The target was an M67 family metallopeptidase from Chloroflexota.

Target sequence: MFSINNEHKQEIISHALEENPNECCGILVGKDGVVDKVRRMTNTAASPYRYDMDPSELMNILDSEYENSENELVAIYHSHTHSEAYPSDTDVRLAPTSFFPDAFYILVSLLDKDNPDVRSFRIEDGIVKEEELGID

Starting binder sequence: SPPSKEEAIEIYANAAVEVMVRHGISRKKAEEVRDEVLRGAKKYDLLPEEAGQHLRFLYVRVAKEKGKTAEDVKAMSDEAAALYMKRLAEQ

A model of the two together, with the target as the first chain:
């Protein structure tokens, strides 16, 4: 089970709503798998249908987080503006190409903007396994 | 005729080798990165833009291993994309 606190969840939702109609993206960082903070990132695709993270922005964030707090990446998140909170075929294809094979993937759906759905997953070699997202 | 997705990915990955070498990465390491991208693209049937995303993450790994900066990563990424577009136009 993967857990975040309510402030983390609300930050992810706020980011998704602020960037709508484009997808948003970002990361969760922490120590020993315990989430410390949410770090928003720029979606360089600037698209309602996909996201693309800027590698220099990612490097700067991860270096700063490690230097200041010894934080490391725990999860990657992005939003779906017109579909459910479930990894797309593209998301599944790209998961094994990341540096972060053990990362959790958090999806936010804005199908219902009044009640955004937030779900978390592991993706291993094309297999999606939903992880119950605990809110502490 | 336009290149196949496999041909486009090869053009991009080879452009990345030249750019990484320009930035002081050994040719051996740059070719290892190229080969990793090509293997992933084949194994997961990636589109050229998806292989490009994979490659951009690998610039971060290489930069951290070689003491390069985030500015170097951005420069490699921009230059590789530009060289790729130039080579596509030459097809």
């Amino acid at each position: 089970m993967f857990s975040i606190n309510n402030e983390h969840k609300q930050e992810i939702i706020s980011h998704a709503l602020e960037e709508n109609p484009n997808e948003c993206c970002g990361i969760l960082v922490g120590k020993d798998g315990v989430v410390d903070k949410v770090r928003r990132m720029t979606n360089t695709a600037a698209s309602p249908y996909r996201y693309d993270m800027d590698p220099s922005e990612l490097m700067n964030i991860l270096d700063s987080e490690y230097e200041n707090s010894e934080n490391e990446l725990v999860a990657i998140y992005h939003s779906h503006t017109h579909s459910e909170a479930y990894p797309s075929d593209t998301d599944v294809r790209l998961a094994p190409t990341s540096f972060f094979p053990d990362a959790f993937y958090i999806l936010v759906s804005l199908l219902d903007k009044d009640n955004p759905d937030v779900r978390s997953f592991r993706i291993e070699d094309g297999i999606v396994k939903e992880e119950e997202l605990g809110i502490d | 005729s336009p290149p196949s997705k496999e041909e486009a990915i090869e053009i991009y990955a080879n452009a990345a080798v030249e750019v990484m070498v320009r930035h002081g990465i050994s040719r051996k390491k740059a070719e290892e990165v190229r080969d990793e991208v090509l293997r992933g693209a084949k194994k997961y049937d990636l589109l050229p833009e998806e292989a490009g995303q994979h490659l951009r993450f690998l610039y971060v790994r290489v930069a951290k291993e070689k003491g390069k900066t985030a500015e170097d990563v951005k420069a490699m990424s921009d230059e590789a994309a530009a060289l790729y577009m130039k080579r596509l136009a030459e097809q």

Every structure was predicted, and every outcome came from comparing modelled interfaces rather than from measurement.

## Candidate 1: Gln53Asp

Gln53Asp weakened predicted binding relative to the starting binder, which remained the working design. The glutamine, on binder helix 3, had rested against target Asp52. Aspartate put a negative charge beside that acid, and repulsion was the likely cost.

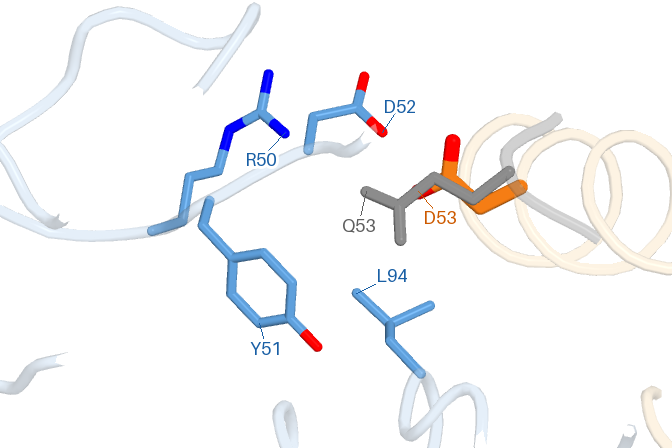
Gln53Asp, with the old side chain in gray, the new one in orange, and target Arg50, Tyr51, Asp52 and Leu94 in blue. The close-ups each come from a single predicted structure, whose polar contacts are dashed; the text goes by what most predictions agree on, which may be fewer bonds.

## Candidate 2: Leu58Ala

Introducing Leu58Ala produced no real shift in modelled binding, and it was not kept. This helix 3 leucine had no consistent target contact, and alanine only grazed target Phe99, suggesting that the position contributed little directly.

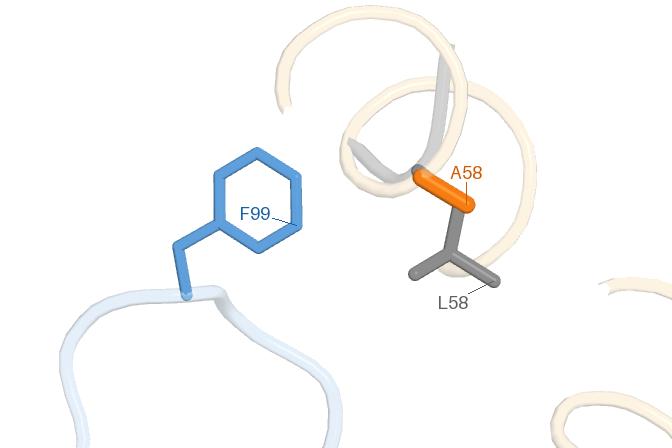
Leu58Ala beside target Phe99.

## Candidate 3: Ala70Arg

For Ala70Arg, the computed result was a loss of binding relative to the working design. Alanine on helix 4 had sat against target Ser56 and Met59. Arginine made a backbone hydrogen bond to Ser56 and also bonded to target Asn60, but left Met59. The polar contacts apparently did not make up for the small residue's fit.

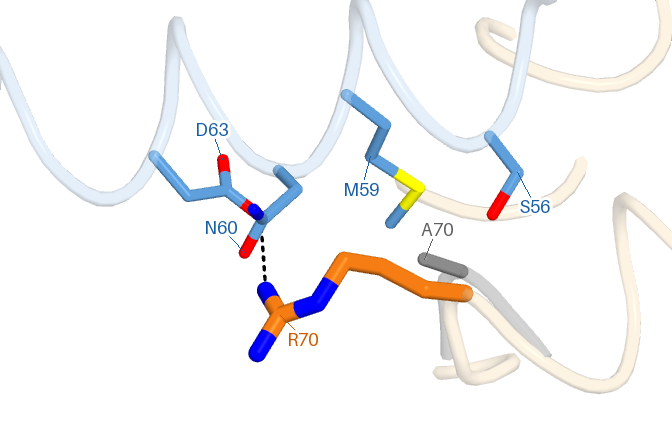
Ala70Arg with target Ser56, Met59, Asn60 and Asp63.

## Candidate 4: Ala70Glu

Ala70Glu did not appreciably move predicted binding, so alanine stayed. Glutamate also made the backbone bond to target Ser56 and traded target Met59 for Asn60. Unlike arginine, it remained nestled against Ser56, which may be why it was tolerated.

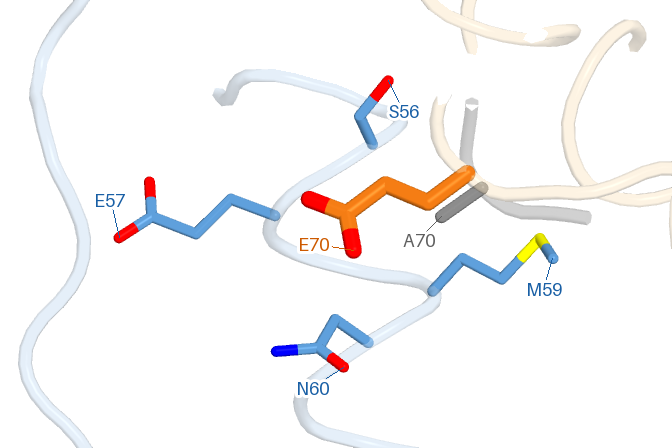
Ala70Glu with target Ser56, Glu57, Met59 and Asn60.

## Candidate 5: Leu46Phe

The Leu46Phe variant's expected affinity stayed about level with the working design, and leucine was retained. In this binder loop, leucine had touched target Arg93, while phenylalanine also reached target Leu94 and Thr97. The wider contact brought no clear benefit.

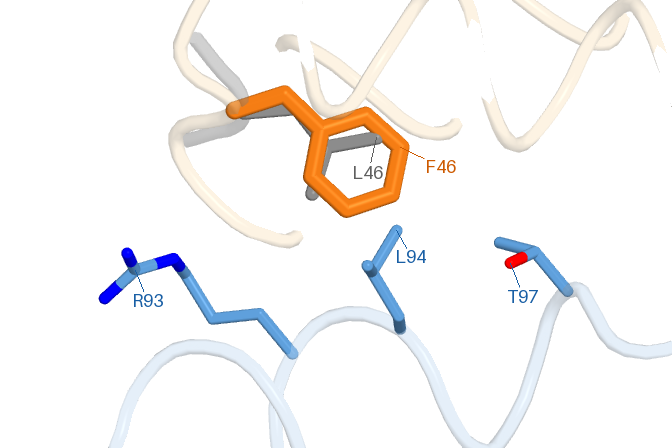
Leu46Phe with target Arg93, Leu94 and Thr97.

## Candidate 6: Lys64Phe

Lys64Phe improved predicted binding and entered the working design. The helix 3 lysine had formed a salt bridge with target Asp63, whereas phenylalanine lay against target Met59 and Leu62. Covering these nonpolar side chains probably outweighed the loss of that bridge and of another between binder Arg56 and target Asp52.

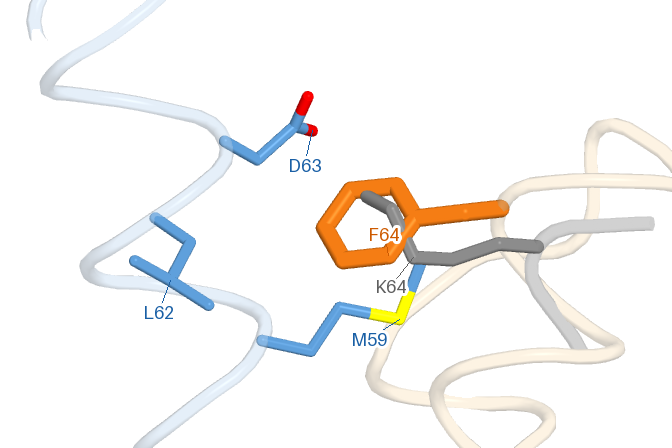
Lys64Phe with target Met59, Leu62 and Asp63.

## Candidate 7: Ala70Leu

Introducing Ala70Leu brought a steep decline in modelled binding, and it was discarded. Alanine had fitted against target Ser56 and Met59, but the variant could not be placed reliably, so its contacts were unknown. Leucine's branched side chain may have crowded the site, although glutamate's earlier tolerance argued against size alone.

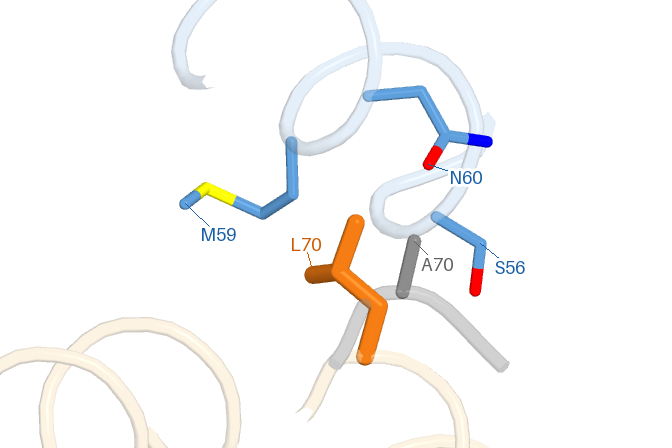
Ala70Leu with target Ser56, Met59 and Asn60.

## Candidate 8: Val37Ala

For Val37Ala, the result was a large loss of predicted binding, and the working design kept valine. Neither residue at this helix 2 position made consistent contact with the target, so the contacts did not explain the loss.

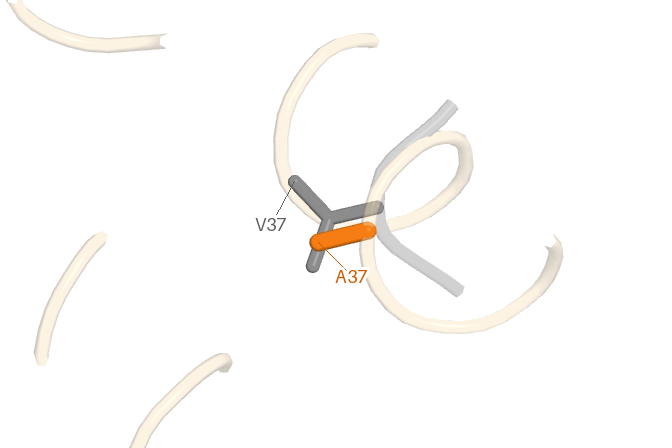
Val37Ala, with no target residue near enough to draw.

## Candidate 9: Gln53Met

Gln53Met impaired computed binding and was dropped. In the working design, glutamine touched target Asp52 and hydrogen-bonded to the backbone of target Met53. The binder's new methionine kept the Asp52 contact but lost the bond, suggesting that the amide mattered.

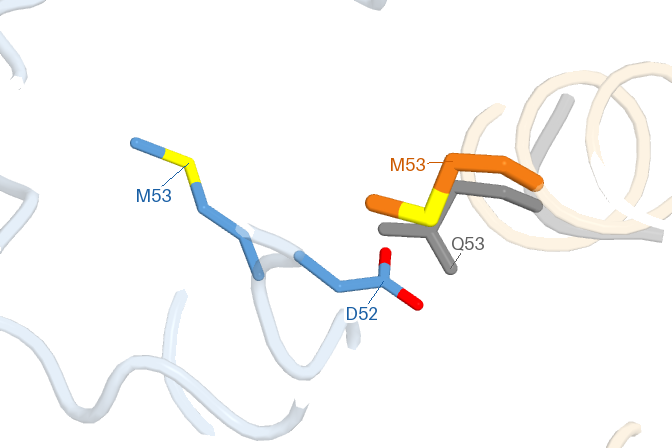
Gln53Met with target Asp52 and Met53.

## Candidate 10: Arg56Glu

The Arg56Glu variant's predicted affinity stayed roughly level, and the change was not adopted. Both side chains leaned from helix 3 onto target Pro55. Arginine's salt bridge to target Asp52 was already absent from the working design, perhaps explaining why reversing the charge mattered little.

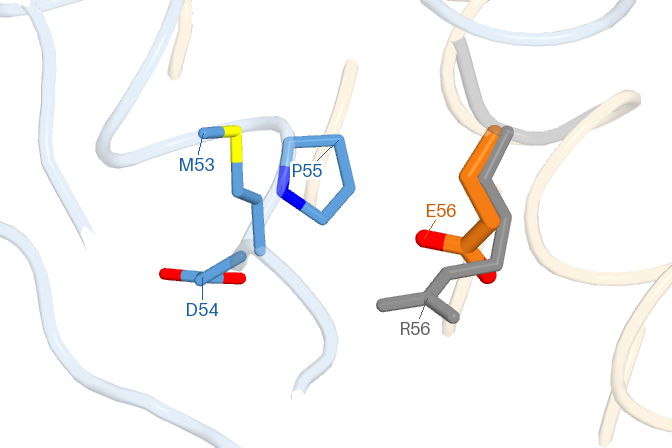
Arg56Glu with target Met53, Asp54 and Pro55.

## Candidate 11: Phe57Trp

Phe57Trp weakened modelled binding and was set aside. From helix 3, both rings contacted target Met53, Leu58, Ser98 and Phe99. With tryptophan, however, binder Val60 lost target Met59 and Phe99, and binder Tyr44 lost target Thr97. The larger ring may have held its neighbors away from the surface.

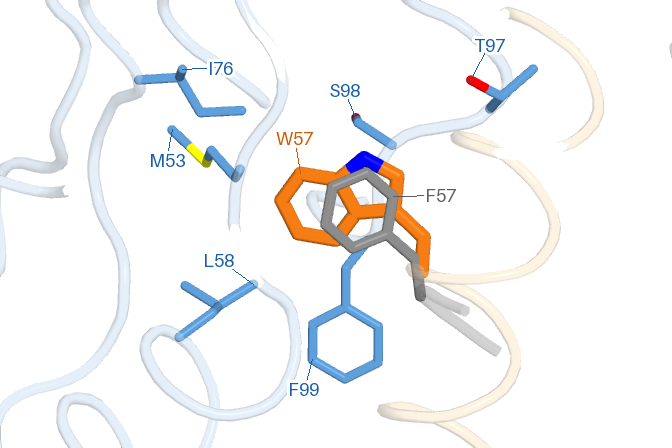
Phe57Trp with target Met53, Leu58, Ser98 and Phe99.

## Candidate 12: His54Ser

Introducing His54Ser caused a sharp decline in predicted binding, so histidine stayed. This helix 3 residue had rested on target Thr97, while serine met target Phe99 instead. Binder Phe57 also lost target Ser98, and binder Val60 lost Phe99, suggesting that histidine helped seat the helix against this target loop.

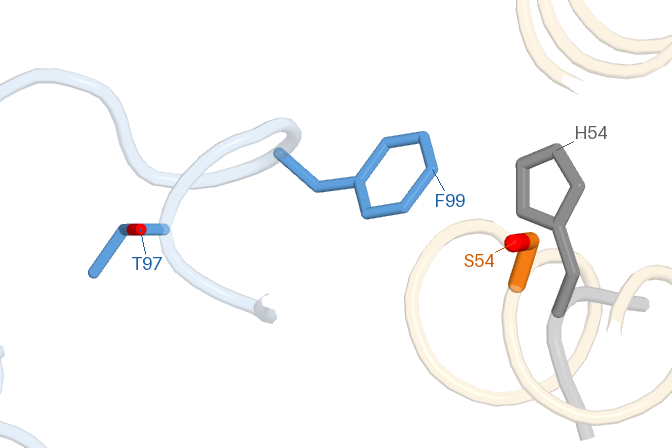
His54Ser with target Thr97 and Phe99.

## Candidate 13: Tyr44Asp

For Tyr44Asp, the computed result was a large loss of binding, and it was not kept. The helix 2 tyrosine had covered target Pro96 and Thr97, whereas aspartate touched target Arg93. Binder His54 also lost Thr97. Salt bridges gained elsewhere apparently could not replace the ring's hold on the loop.

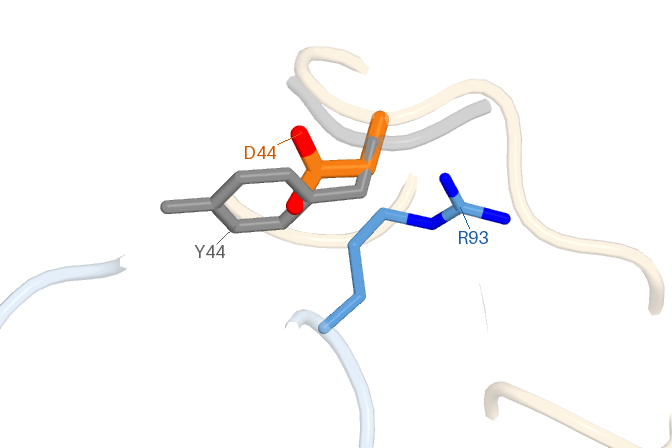
Tyr44Asp near target Arg93, with the old binder laid onto the new pose.

## Candidate 14: Gln53Leu

Gln53Leu impaired predicted binding and was dropped. Leucine met target Leu94, giving up target Asp52 and the bond to the backbone of target Met53. Binder Tyr44 and His54 also slipped off target Thr97. As with aspartate and methionine, losing glutamine's neutral amide was a plausible cause.

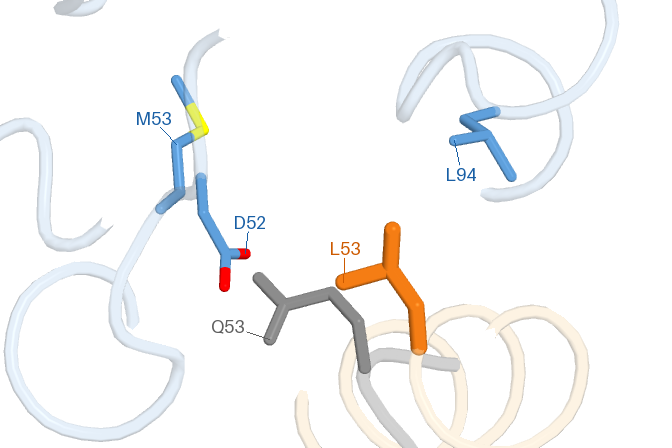
Gln53Leu with target Asp52, Met53 and Leu94.

## Candidate 15: Phe57Gly

The Phe57Gly variant's expected affinity sank far below that of the working design, which kept phenylalanine. The ring had filled the space among target Met53, Leu58, Ser98 and Phe99, but glycine scarcely reached Phe99. It probably left a nonpolar hollow empty and may also have loosened helix 3.

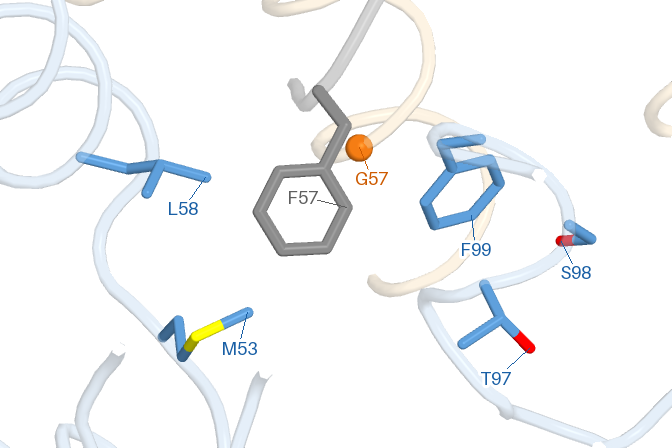
Phe57Gly with target Met53, Leu58, Ser98 and Phe99.

## Candidate 16: Phe64His

Phe64His weakened modelled binding and was not adopted. Phenylalanine had lain against target Met59 and Leu62, while histidine only brushed target Met59 and Asp63. A smaller, more polar ring seemed less suited to this hydrophobic patch.

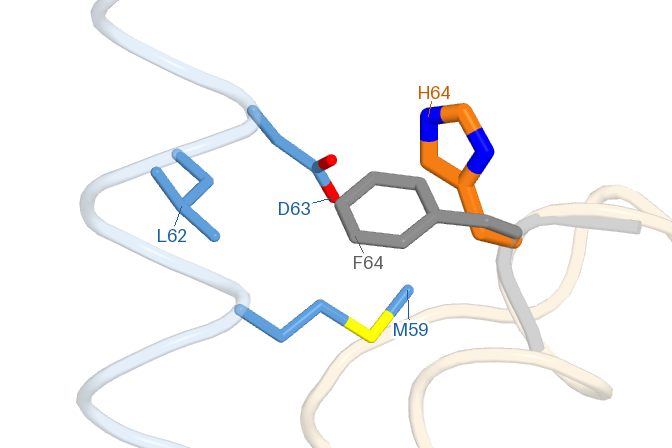
Phe64His with target Met59, Leu62 and Asp63.

## Candidate 17: Gly40Met

Introducing Gly40Met gave an improvement in predicted binding, and it joined Phe64 in the working design. Glycine on helix 2 had made no lasting target contact, but methionine reached target Pro96 and Thr97. Binder Leu46 now touched Thr97 too, binder His54 hydrogen-bonded to its backbone, and binder Arg56 regained its bridge to target Asp52. Filling a gap beside the loop probably helped.

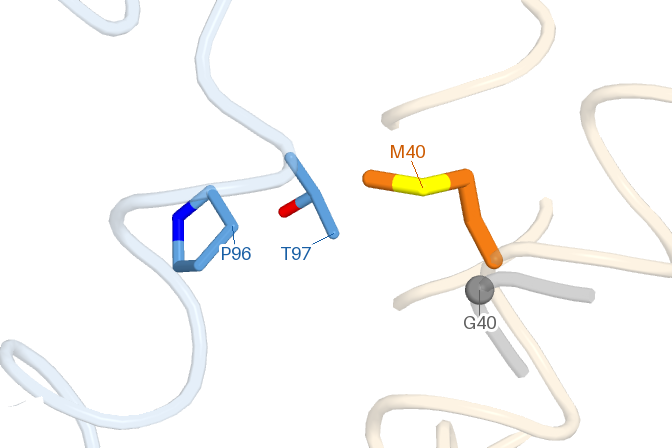
Gly40Met with target Pro96 and Thr97.

## Candidate 18: His54Leu

For His54Leu, the result was a large loss of computed binding, and histidine was retained. Leucine met target Leu94 and Phe99 in place of histidine's contact and hydrogen bond with target Thr97. The binder shifted, and its Met40 and Tyr44 both left target Pro96. Like serine, leucine appeared unable to hold the binder in position on this loop.

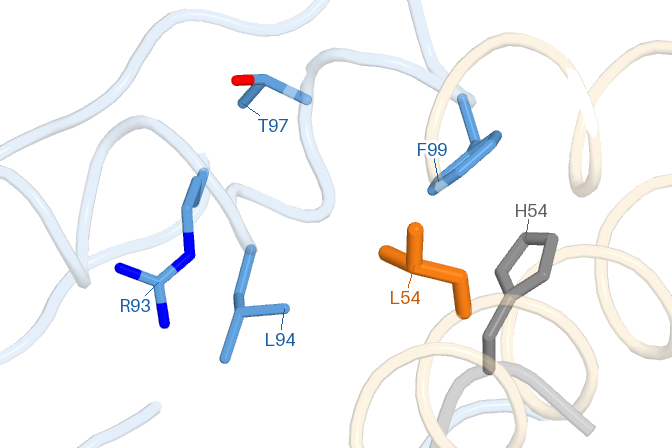
His54Leu with target Arg93, Leu94, Thr97 and Phe99.

## Candidate 19: Val37Ala

Val37Ala, now made with Met40 present, improved predicted binding and was carried forward. Again neither residue consistently touched the target. Binder Met40 lost its contact with target Thr97 and binder His54 lost its bond to that residue, so the contacts did not explain the gain. The same change had been very unfavorable with Gly40, and one possibility is that alanine made room for methionine a helical turn away.

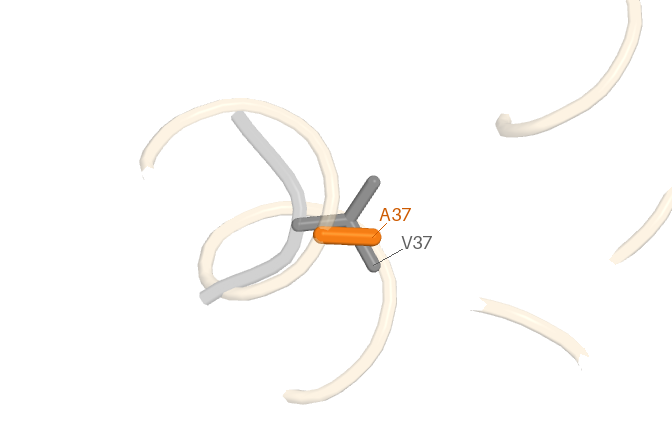
Val37Ala, with no target residue close enough to show.

## The final design

The best design combined Val37Ala, Gly40Met and Lys64Phe. It was predicted to bind far better than the starting binder, with a confidently modelled interface.

Final binder sequence: SPPSKEEAIEIYANAAVEVMVRHGISRKKAEEVRDEALRMAKKYDLLPEEAGQHLRFLYVRVAFEKGKTAEDVKAMSDEAAALYMKRLAEQ

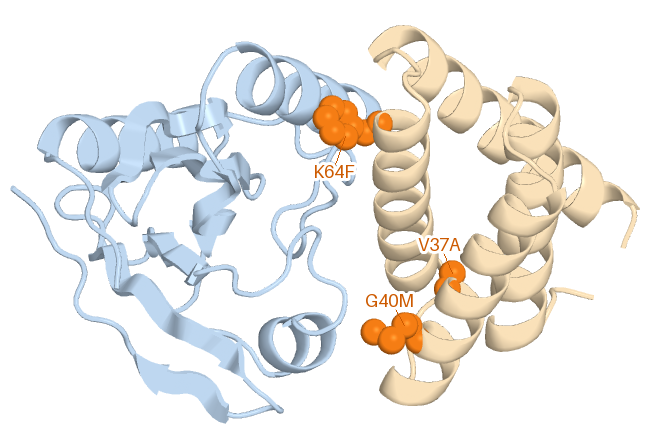
The final complex, with the target in pale blue, the binder in pale orange, and side chains that differ from the start as orange spheres.

## What the target wanted from a binder

The predictions favored nonpolar coverage of the target helix bearing Leu58, Met59 and Leu62, and of the target loop from Pro96 to Phe99. Binder position 57, between them, did best as phenylalanine, which outperformed both tryptophan and glycine. Along the helix, binder Phe64 beat lysine and histidine, with Val60 alongside. At the loop, the preferred binder residues were a long nonpolar Met40, an aromatic Tyr44, and His54 against target Thr97. Binder Gln53 supplied a neutral amide that bonded to the target backbone.

The models disfavored an acid at binder position 53 beside target Asp52, removal of the rings at binder positions 44, 54 and 57, and arginine or leucine at position 70, where alanine sufficed. Binder positions 46, 56 and 58 tolerated the changes tried. Alanine at binder position 37 was favored with Met40 and was best avoided with Gly40.